# A minibinder against an Orbilia ACB domain-containing protein

## The starting design and how it sits

The starting design is an 87-residue minibinder that sets two helices and the loop between them against a mostly helical face of an ACB domain-containing protein from Orbilia. Every structure and outcome here is computed, and none rests on a binding measurement.

Target sequence: MPPTKPTPFTLATITAIKHLTPKIESNPDPLQSIRDSTSLYGLYMQATIGDYRRPFPTNPDIYERTAWLKWMSHKGMSQAEAQKQYVEMVSRLMAEYGVED

Starting binder sequence: SEEELEELLEEGMNEIYLDVIEVGILVMKRRGMPFSKKNQKRVSKALDKFAAKLRKDKKKAVKAYKDPKKRKKMGKDLEKFMDKELD

A model of the two together, with the target as the first chain:
């Protein structure tokens, strides 16, 4: 089987893991860090799994609760639309965090 | 339908929860609380108690959230509640 070309979503995921997420996690402002990381998480889960279907975390911390609510907020969004929005969000956050070569 | 209304109310409550969480984070910053896992769980638990009060009448909570004056009062009530819970 010949290799398939990576989708924009796959490329954005690789970029986020390698370059964006570490900068977001190092952000000293916990409000901005949590907003940005959970927004990426919510779109990623909608883009890969679709509508939320895992049990709500037991005794969640702030990050876990926010991440869950962000995913739930996308209920009904198609996986294709979520992938598109994820790509756009990664691009926007890269600009915001100065992630360019 | 009754099922559709309940779903809309839960969506509205989730929107309120997101704002409630952000107020909680701002309260942590104002109080100088380290953003440790322990403190995040203390705050999350207090936010759940406040949200439980709102859930006693979800229609009222969602309607109040859409009114700018009542939403501002809800935020002030939340800050006061959080200070008491975290003392």
């Amino acid at each position: 089987m010949p290799p398939t070309k990576p989708t924009p979503f796959t490329l954005a995921t690789i970029t986020a893991i390698k370059h964006l997420t570490p900068k977001i996690e190092s952000n000293p402002d916990p409000l901005q860090s949590i907003r940005d990381s959970t927004s990426l998480y919510g779109l990623y889960m909608q883009a890969t799994i679709g509508d939320y279907r895992r049990p709500f975390p037991t005794n969640p911390d702030i990050y876990e609760r926010t991440a869950w609510l962000k995913w739930m907020s996308h209920k009904g969004m198609s996986q294709a639309e979520a992938q598109k929005q994820y790509v756009e969000m990664v691009s926007r956050l890269m600009a915001e965090y100065g992630v360019e070569d | 339908s009754e099922e559709e209304l309940e779903e809309l109310l839960e969506e509205g409550m989730n929107e309120i929860y997101l704002d409630v969480i952000e107020v909680g984070i701002l309260v942590m910053k104002r109080r100088g609380m380290p953003f440790s896992k322990k403190n995040q769980k203390r705050v999350s638990k207090a936010l759940d108690k406040f949200a439980a009060k709102l859930r006693k009448d979800k229609k009222k909570a969602v309607k109040a959230y859409k009114d700018p004056k009542k939403r501002k009062k809800m935020g002030k009530d939340l800050e006061k509640f959080m200070d008491k819970e975290l003392d």

Along binder helix 1, N14, Y17 and L18 gather around target L69, and I21 lies against target R65. Binder E22, I25 and L26 meet target L31, while F35 in the loop covers target P30 and I34. From helix 2, Q40, K41, V43 and S44 face the target's P60–I62 stretch. Salt bridges join binder E7, E22, K29 and D48 to target K75, R35, D29 and R65, respectively.

Each candidate is made from, and compared with, the reference: the best design so far, initially the starting design. Mutations carry forward only when a candidate becomes the reference.

## The two helices facing the target

How does a candidate with binder mutations E22W and S44Y fare?

Result: It ranks far worse. In the reference, E22 touches target L31 and pairs with R35, while S44 hydrogen-bonds to target R65 and the P60 backbone. The candidate cannot be placed reliably on the target. Bulky rings may crowd these sites, but this pair cannot apportion the blame.

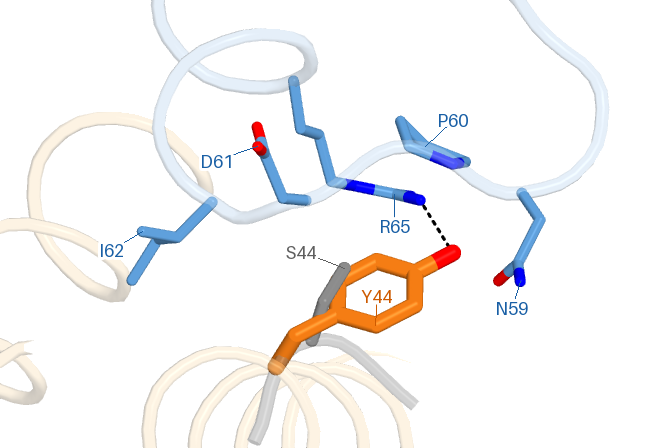
Binder S44Y near target P60, D61 and R65, with the old side chain gray, the new one orange and target residues blue. Here and below, any dashes link polar atoms that lie close in one sampled model; the text counts only contacts that most of the models share.

What follows from I25K in helix 1?

Result: The mutation is predicted to diminish binding. I25 sits among target L31, I34 and I62, whereas the lysine candidate's position is uncertain. A charged group is probably a poor match for this nonpolar patch.

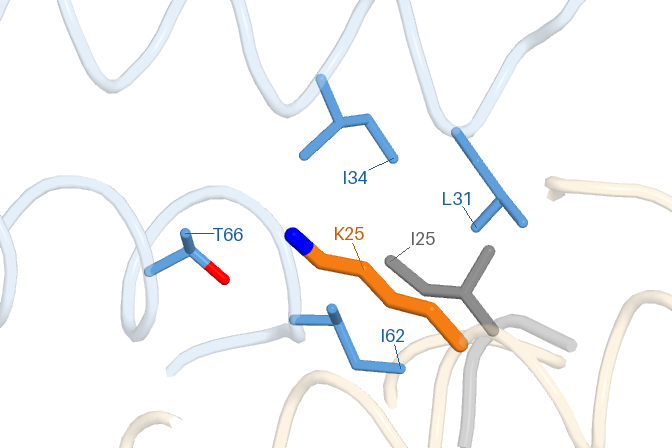
Binder I25K with target L31, I34, I62 and T66.

What happens when L18A shortens a helix 1 side chain?

Result: The candidate ranks far worse. L18 rests on target L69 and K70, and with alanine no dependable binding arrangement emerges. A lone methyl group likely cannot fill the leucine's space.

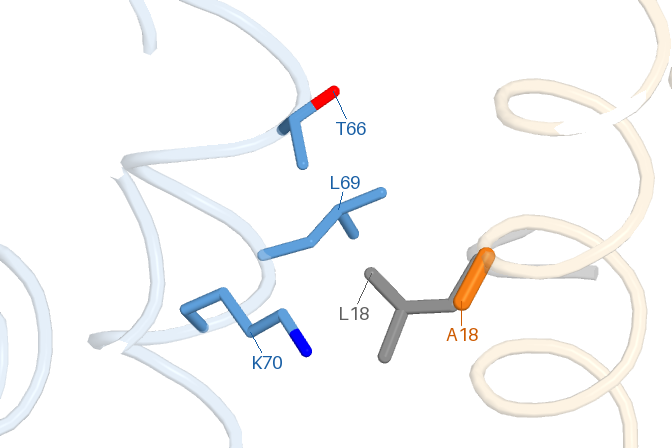
Binder L18A beside target T66, L69 and K70.

How do K29R and Q40A perform together?

Result: They are predicted to diminish binding sharply. Binder K29 pairs with target D29, and Q40 lies against target D61 and I62, hydrogen-bonding to the I62 backbone. The new complex is too uncertain to read. Alanine cannot make that side-chain bond, though the arginine may also contribute to the loss.

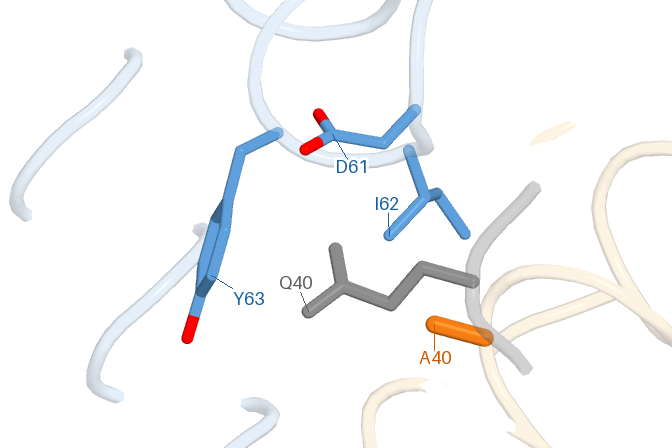
Binder Q40A with target D61, I62 and Y63.

Where does V20M, in helix 1, leave the design?

Result: It ranks better and becomes the reference, so M20 carries forward. Neither valine nor methionine touches the target consistently, leaving the gain unexplained by direct contacts. Some other contacts differ in this new reference.

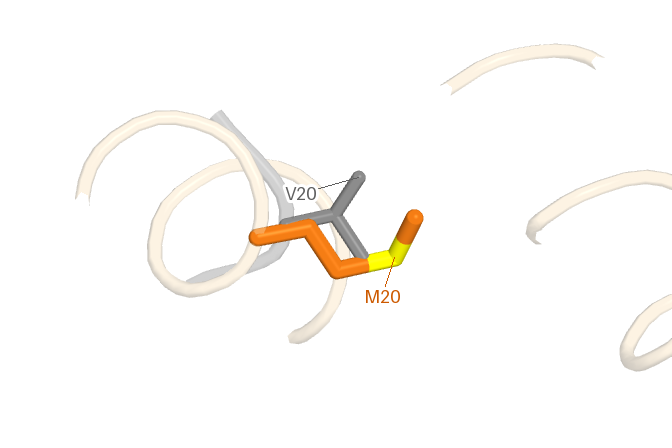
Binder V20M, with no target residue close enough to draw.

## Helix 1 against target L69, R35 and R65

What does an aromatic ring do in L18Y?

Result: This candidate ranks far worse. L18 now contacts target T66 as well as L69 and K70, while the tyrosine version finds no convincing fit. The ring may be too large or rigid for the site.

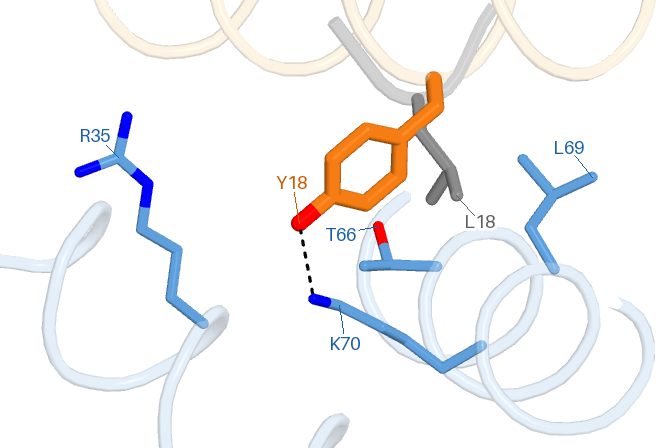
Binder L18Y among target R35, T66, L69 and K70.

And an acid at the same position, L18E?

Result: Glutamate is predicted to diminish binding greatly. Leucine's packing against target T66, L69 and K70 gives way to an ill-defined complex. Although K70 offers an opposite charge, the site seems to prefer a nonpolar group of leucine's shape.

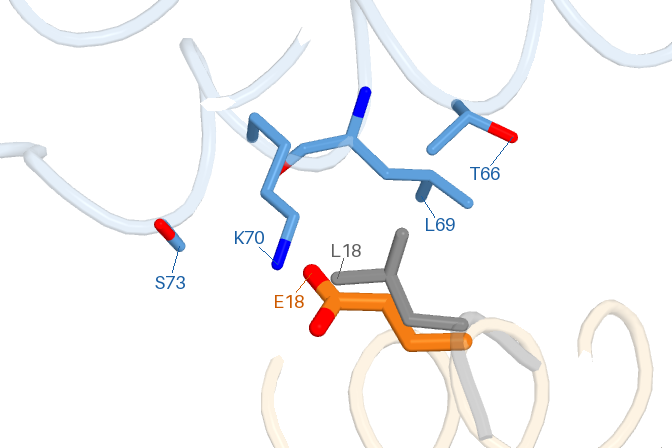
Binder L18E near target T66, L69, K70 and S73.

How does N14L, one helical turn away, compare?

Result: It ranks worse. Asparagine touches target L69, and leucine keeps that contact while adding S73. Elsewhere, binder E2 gains a salt bridge to target R54, and binder E2 and L5 meet target F56. These additions do not explain the decline, but they show that a broader interface need not rank better.

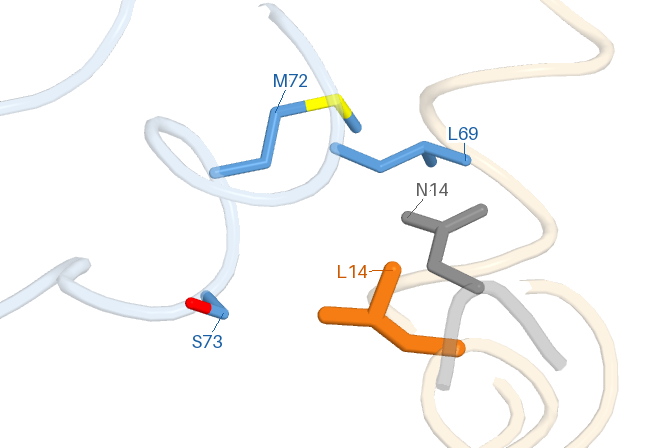
Binder N14L with target L69, M72 and S73.

What does E22W do by itself?

Result: The candidate ranks far worse. E22 contacts target L31 and R35, but no trustworthy placement is found with tryptophan. Lost charge pairing and added bulk are plausible causes. E22W thus suffices for a large drop, which leaves the effect of its earlier companion, S44Y, unknown.

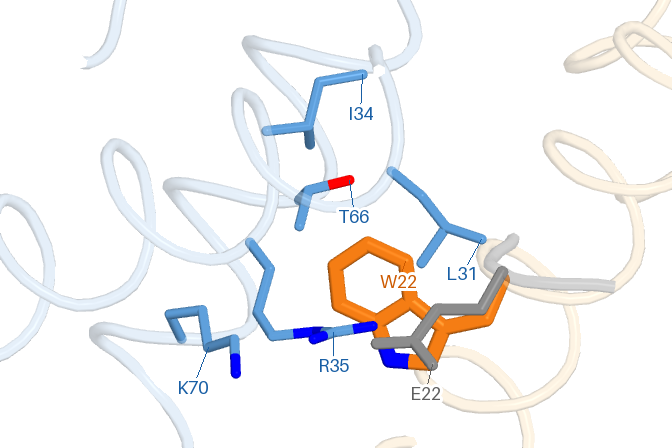
Binder E22W near target L31, I34 and R35.

What about E22Q, which keeps the size and removes the charge?

Result: This change is predicted to diminish binding. Glutamine still rests on target L31, and binder I25 gains contact with target P30, but the salt bridge to target R35 disappears. The similar shapes suggest that the negative charge itself matters.

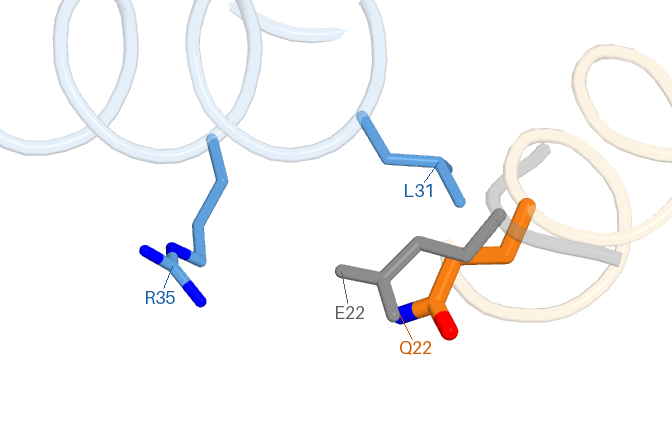
Binder E22Q beside target L31 and R35.

How does the design respond to I21E?

Result: It ranks worse. Isoleucine lies against target R65 and T66. Glutamate stays against R65 and forms a salt bridge with it, but leaves T66. The cost of stripping water from a charged group may outweigh the new pairing.

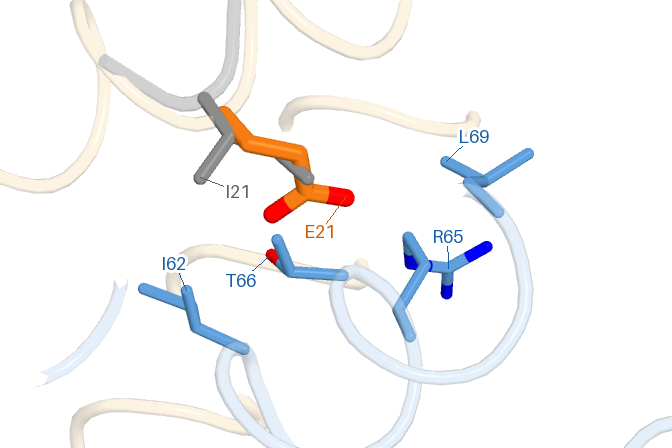
Binder I21E with target I62, R65, T66 and L69.

What comes of combining L18W and I21Y?

Result: The pair is predicted to diminish binding substantially. L18 and I21 together cover target R65, T66, L69 and K70, and their replacements yield no credible docking. Two large rings may hold the helices apart, though neither mutation is tested alone.

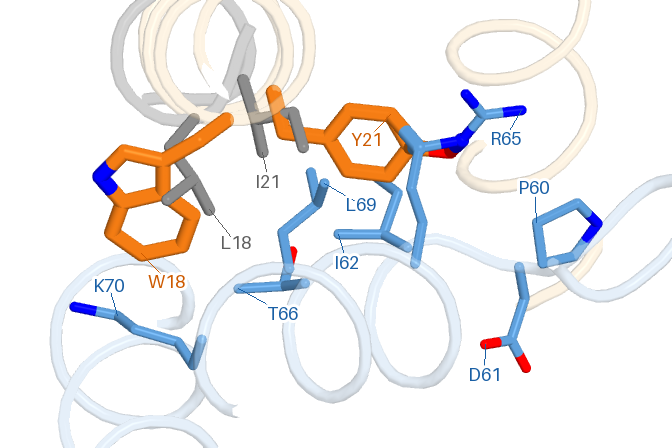
Binder L18W and I21Y near target R65, T66, L69 and K70.

## Around target L31 and I62, and the interface rim

Where does a candidate with E7I and I25Y rank?

Result: It ranks far worse. Binder position 7 loses its salt bridge to target K75 and has no lasting contact left. I25 touches only target L31 in this reference, and tyrosine also reaches I34 and I62, but binder E22 loses its contact with L31. Either the missing bridge or crowding by the ring could be responsible.

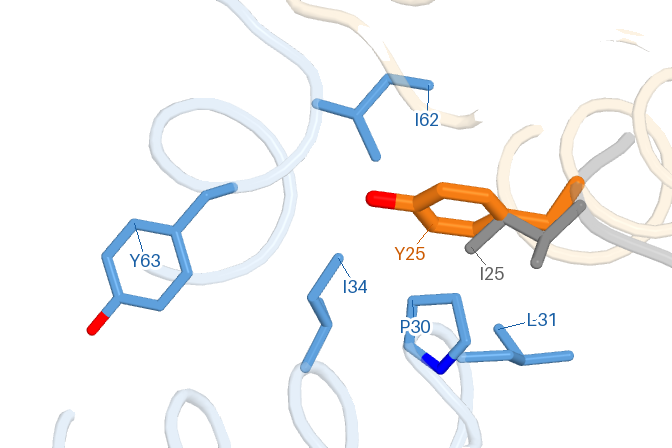
Binder I25Y among target P30, L31, I34 and I62.

What is the effect of Q40M in helix 2?

Result: Methionine is predicted to diminish binding steeply. Q40 leans on target I62, while the candidate's contacts cannot be assigned with confidence. A polar tip may matter here, although the backbone hydrogen bond of the starting design is not seen in this reference.

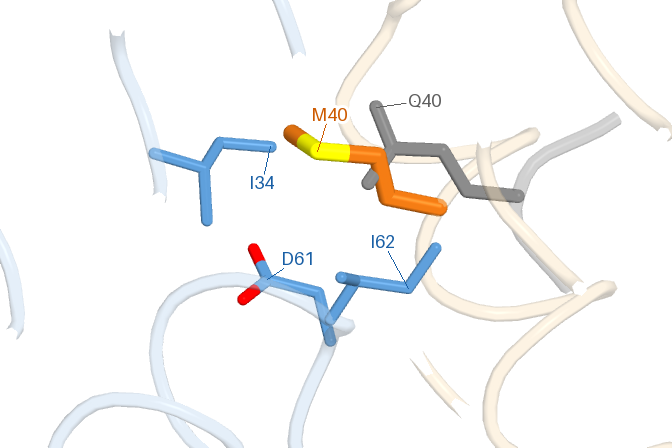
Binder Q40M with target I34, D61 and I62.

How do two basic residues, Y17K and Q40R, fare?

Result: Together they rank worse. Lysine keeps Y17's contact with target L69 but gives up its packing and hydrogen bond with R65. Arginine keeps Q40's contact with target I62 and adds packing and a salt bridge at D61, which binder S44 now also touches. The losses may outweigh the gains, but the two effects cannot be separated.

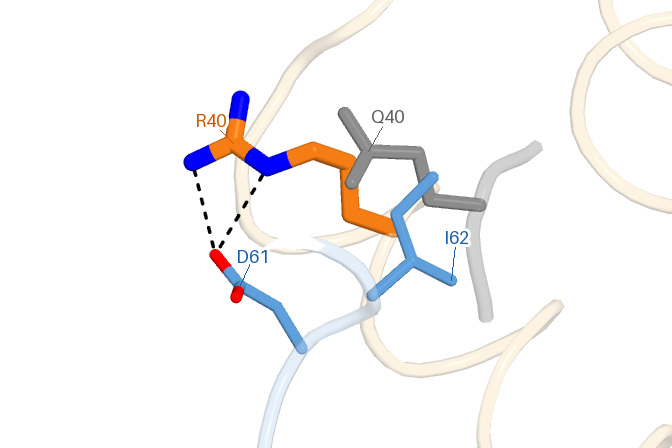
Binder Q40R beside target D61 and I62.

What does L26Y do in helix 1?

Result: The candidate ranks worse. Leucine rests against target L31, whereas tyrosine makes no persistent target contact. The ring apparently cannot reproduce leucine's fit.

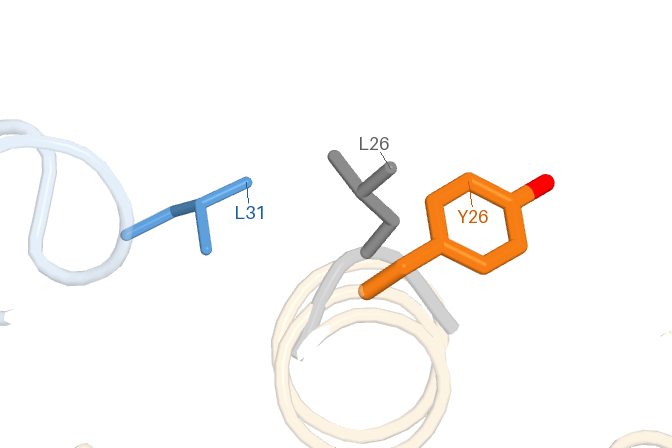
Binder L26Y with target L31.

How does K29L, a swap from charged to nonpolar, compare?

Result: It is predicted to diminish binding. The salt bridge to target D29 is exchanged for contact with target P30. Charge pairing seems more valuable here than a little extra nonpolar packing.

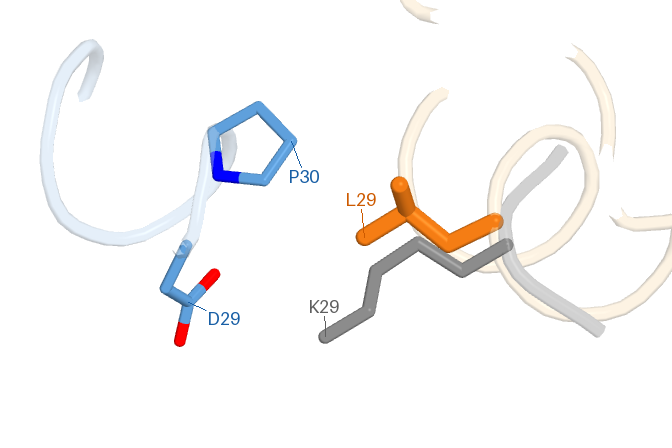
Binder K29L near target D29 and P30.

## Helix 2 and the region around target R65

What happens with I21T and S44V together?

Result: The candidate ranks better and becomes the reference, carrying both mutations forward. Threonine trades isoleucine's packing on target R65 and T66 for a hydrogen bond to R65. Where S44 only grazes R65, valine nestles against target P60, D61, I62 and R65. Meanwhile, binder N14 loses its packing on target L69, and binder Y17 lets go of R65. Fuller packing and the new hydrogen bond may compensate, but neither mutation can be credited alone.

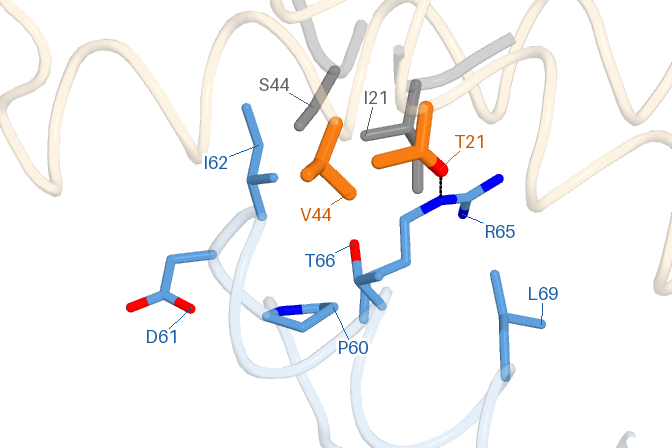
Binder I21T and S44V with target P60, D61, I62, R65 and T66.

What is the effect of A46I in helix 2?

Result: The mutation is predicted to boost binding and joins the reference. Neither alanine nor isoleucine stays in touch with the target, and binder V43 loses its contact with target I62. The contacts do not account for the gain, though firmer packing within the binder is one possibility.

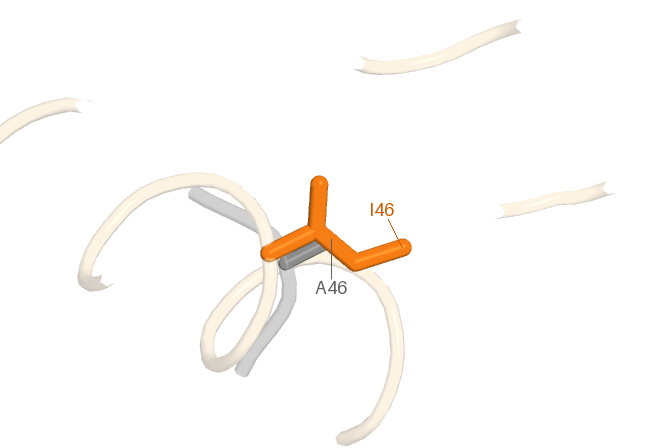
Binder A46I, with no target residue near enough to show.

## The whole interface

The best design carries V20M, I21T, S44V and A46I. It ranks far better than the start, and its interface is predicted with confidence.

Final binder sequence: SEEELEELLEEGMNEIYLDMTEVGILVMKRRGMPFSKKNQKRVVKILDKFAAKLRKDKKKAVKAYKDPKKRKKMGKDLEKFMDKELD

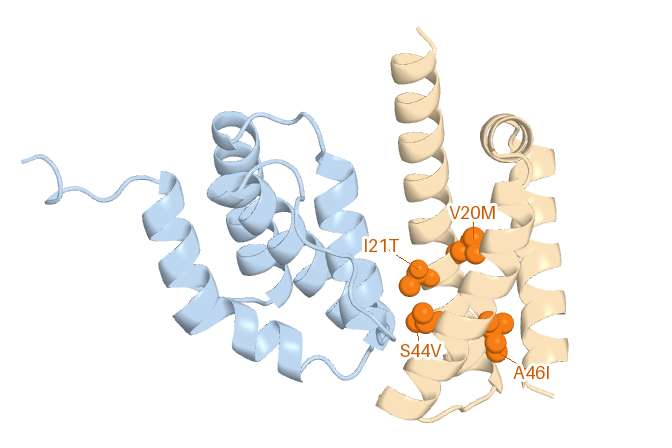
The final complex, with the target pale blue, the binder pale orange and side chains that differ from the start as orange spheres.

## What this target wants from a binder

The predictions favor medium-sized aliphatic side chains at two patches: binder L18 against target L69 and K70, and binder I25 and L26 around target L31. Position 18 is especially demanding, since smaller, aromatic and acidic replacements all rank far worse. Binder Y17 and F35 extend these patches, though neither is tested alone.

Around this packing, they favor an acid at binder position 22 for target R35, lysine at 29 for target D29, and the amides N14 and Q40, which in the best design hydrogen-bond to the backbones of target L69 and I62. Near target R65, the preferred combination is a small polar T21 with a compact nonpolar V44. Salt bridges from binder D48 to target R65 and from binder K37 to target D61 are present but untested. The larger nonpolar M20 and I46 are favored without steady target contact.

The predictions argue against charges at binder positions 18 and 25, an acid at 21, removing the charges at 22 and 29, and nonpolar replacements for the two amides. Every candidate that introduces an aromatic ring at the interface ranks worse or far worse. This target appears to reward side chains of fitting size and polarity more than extra contacts or salt bridges.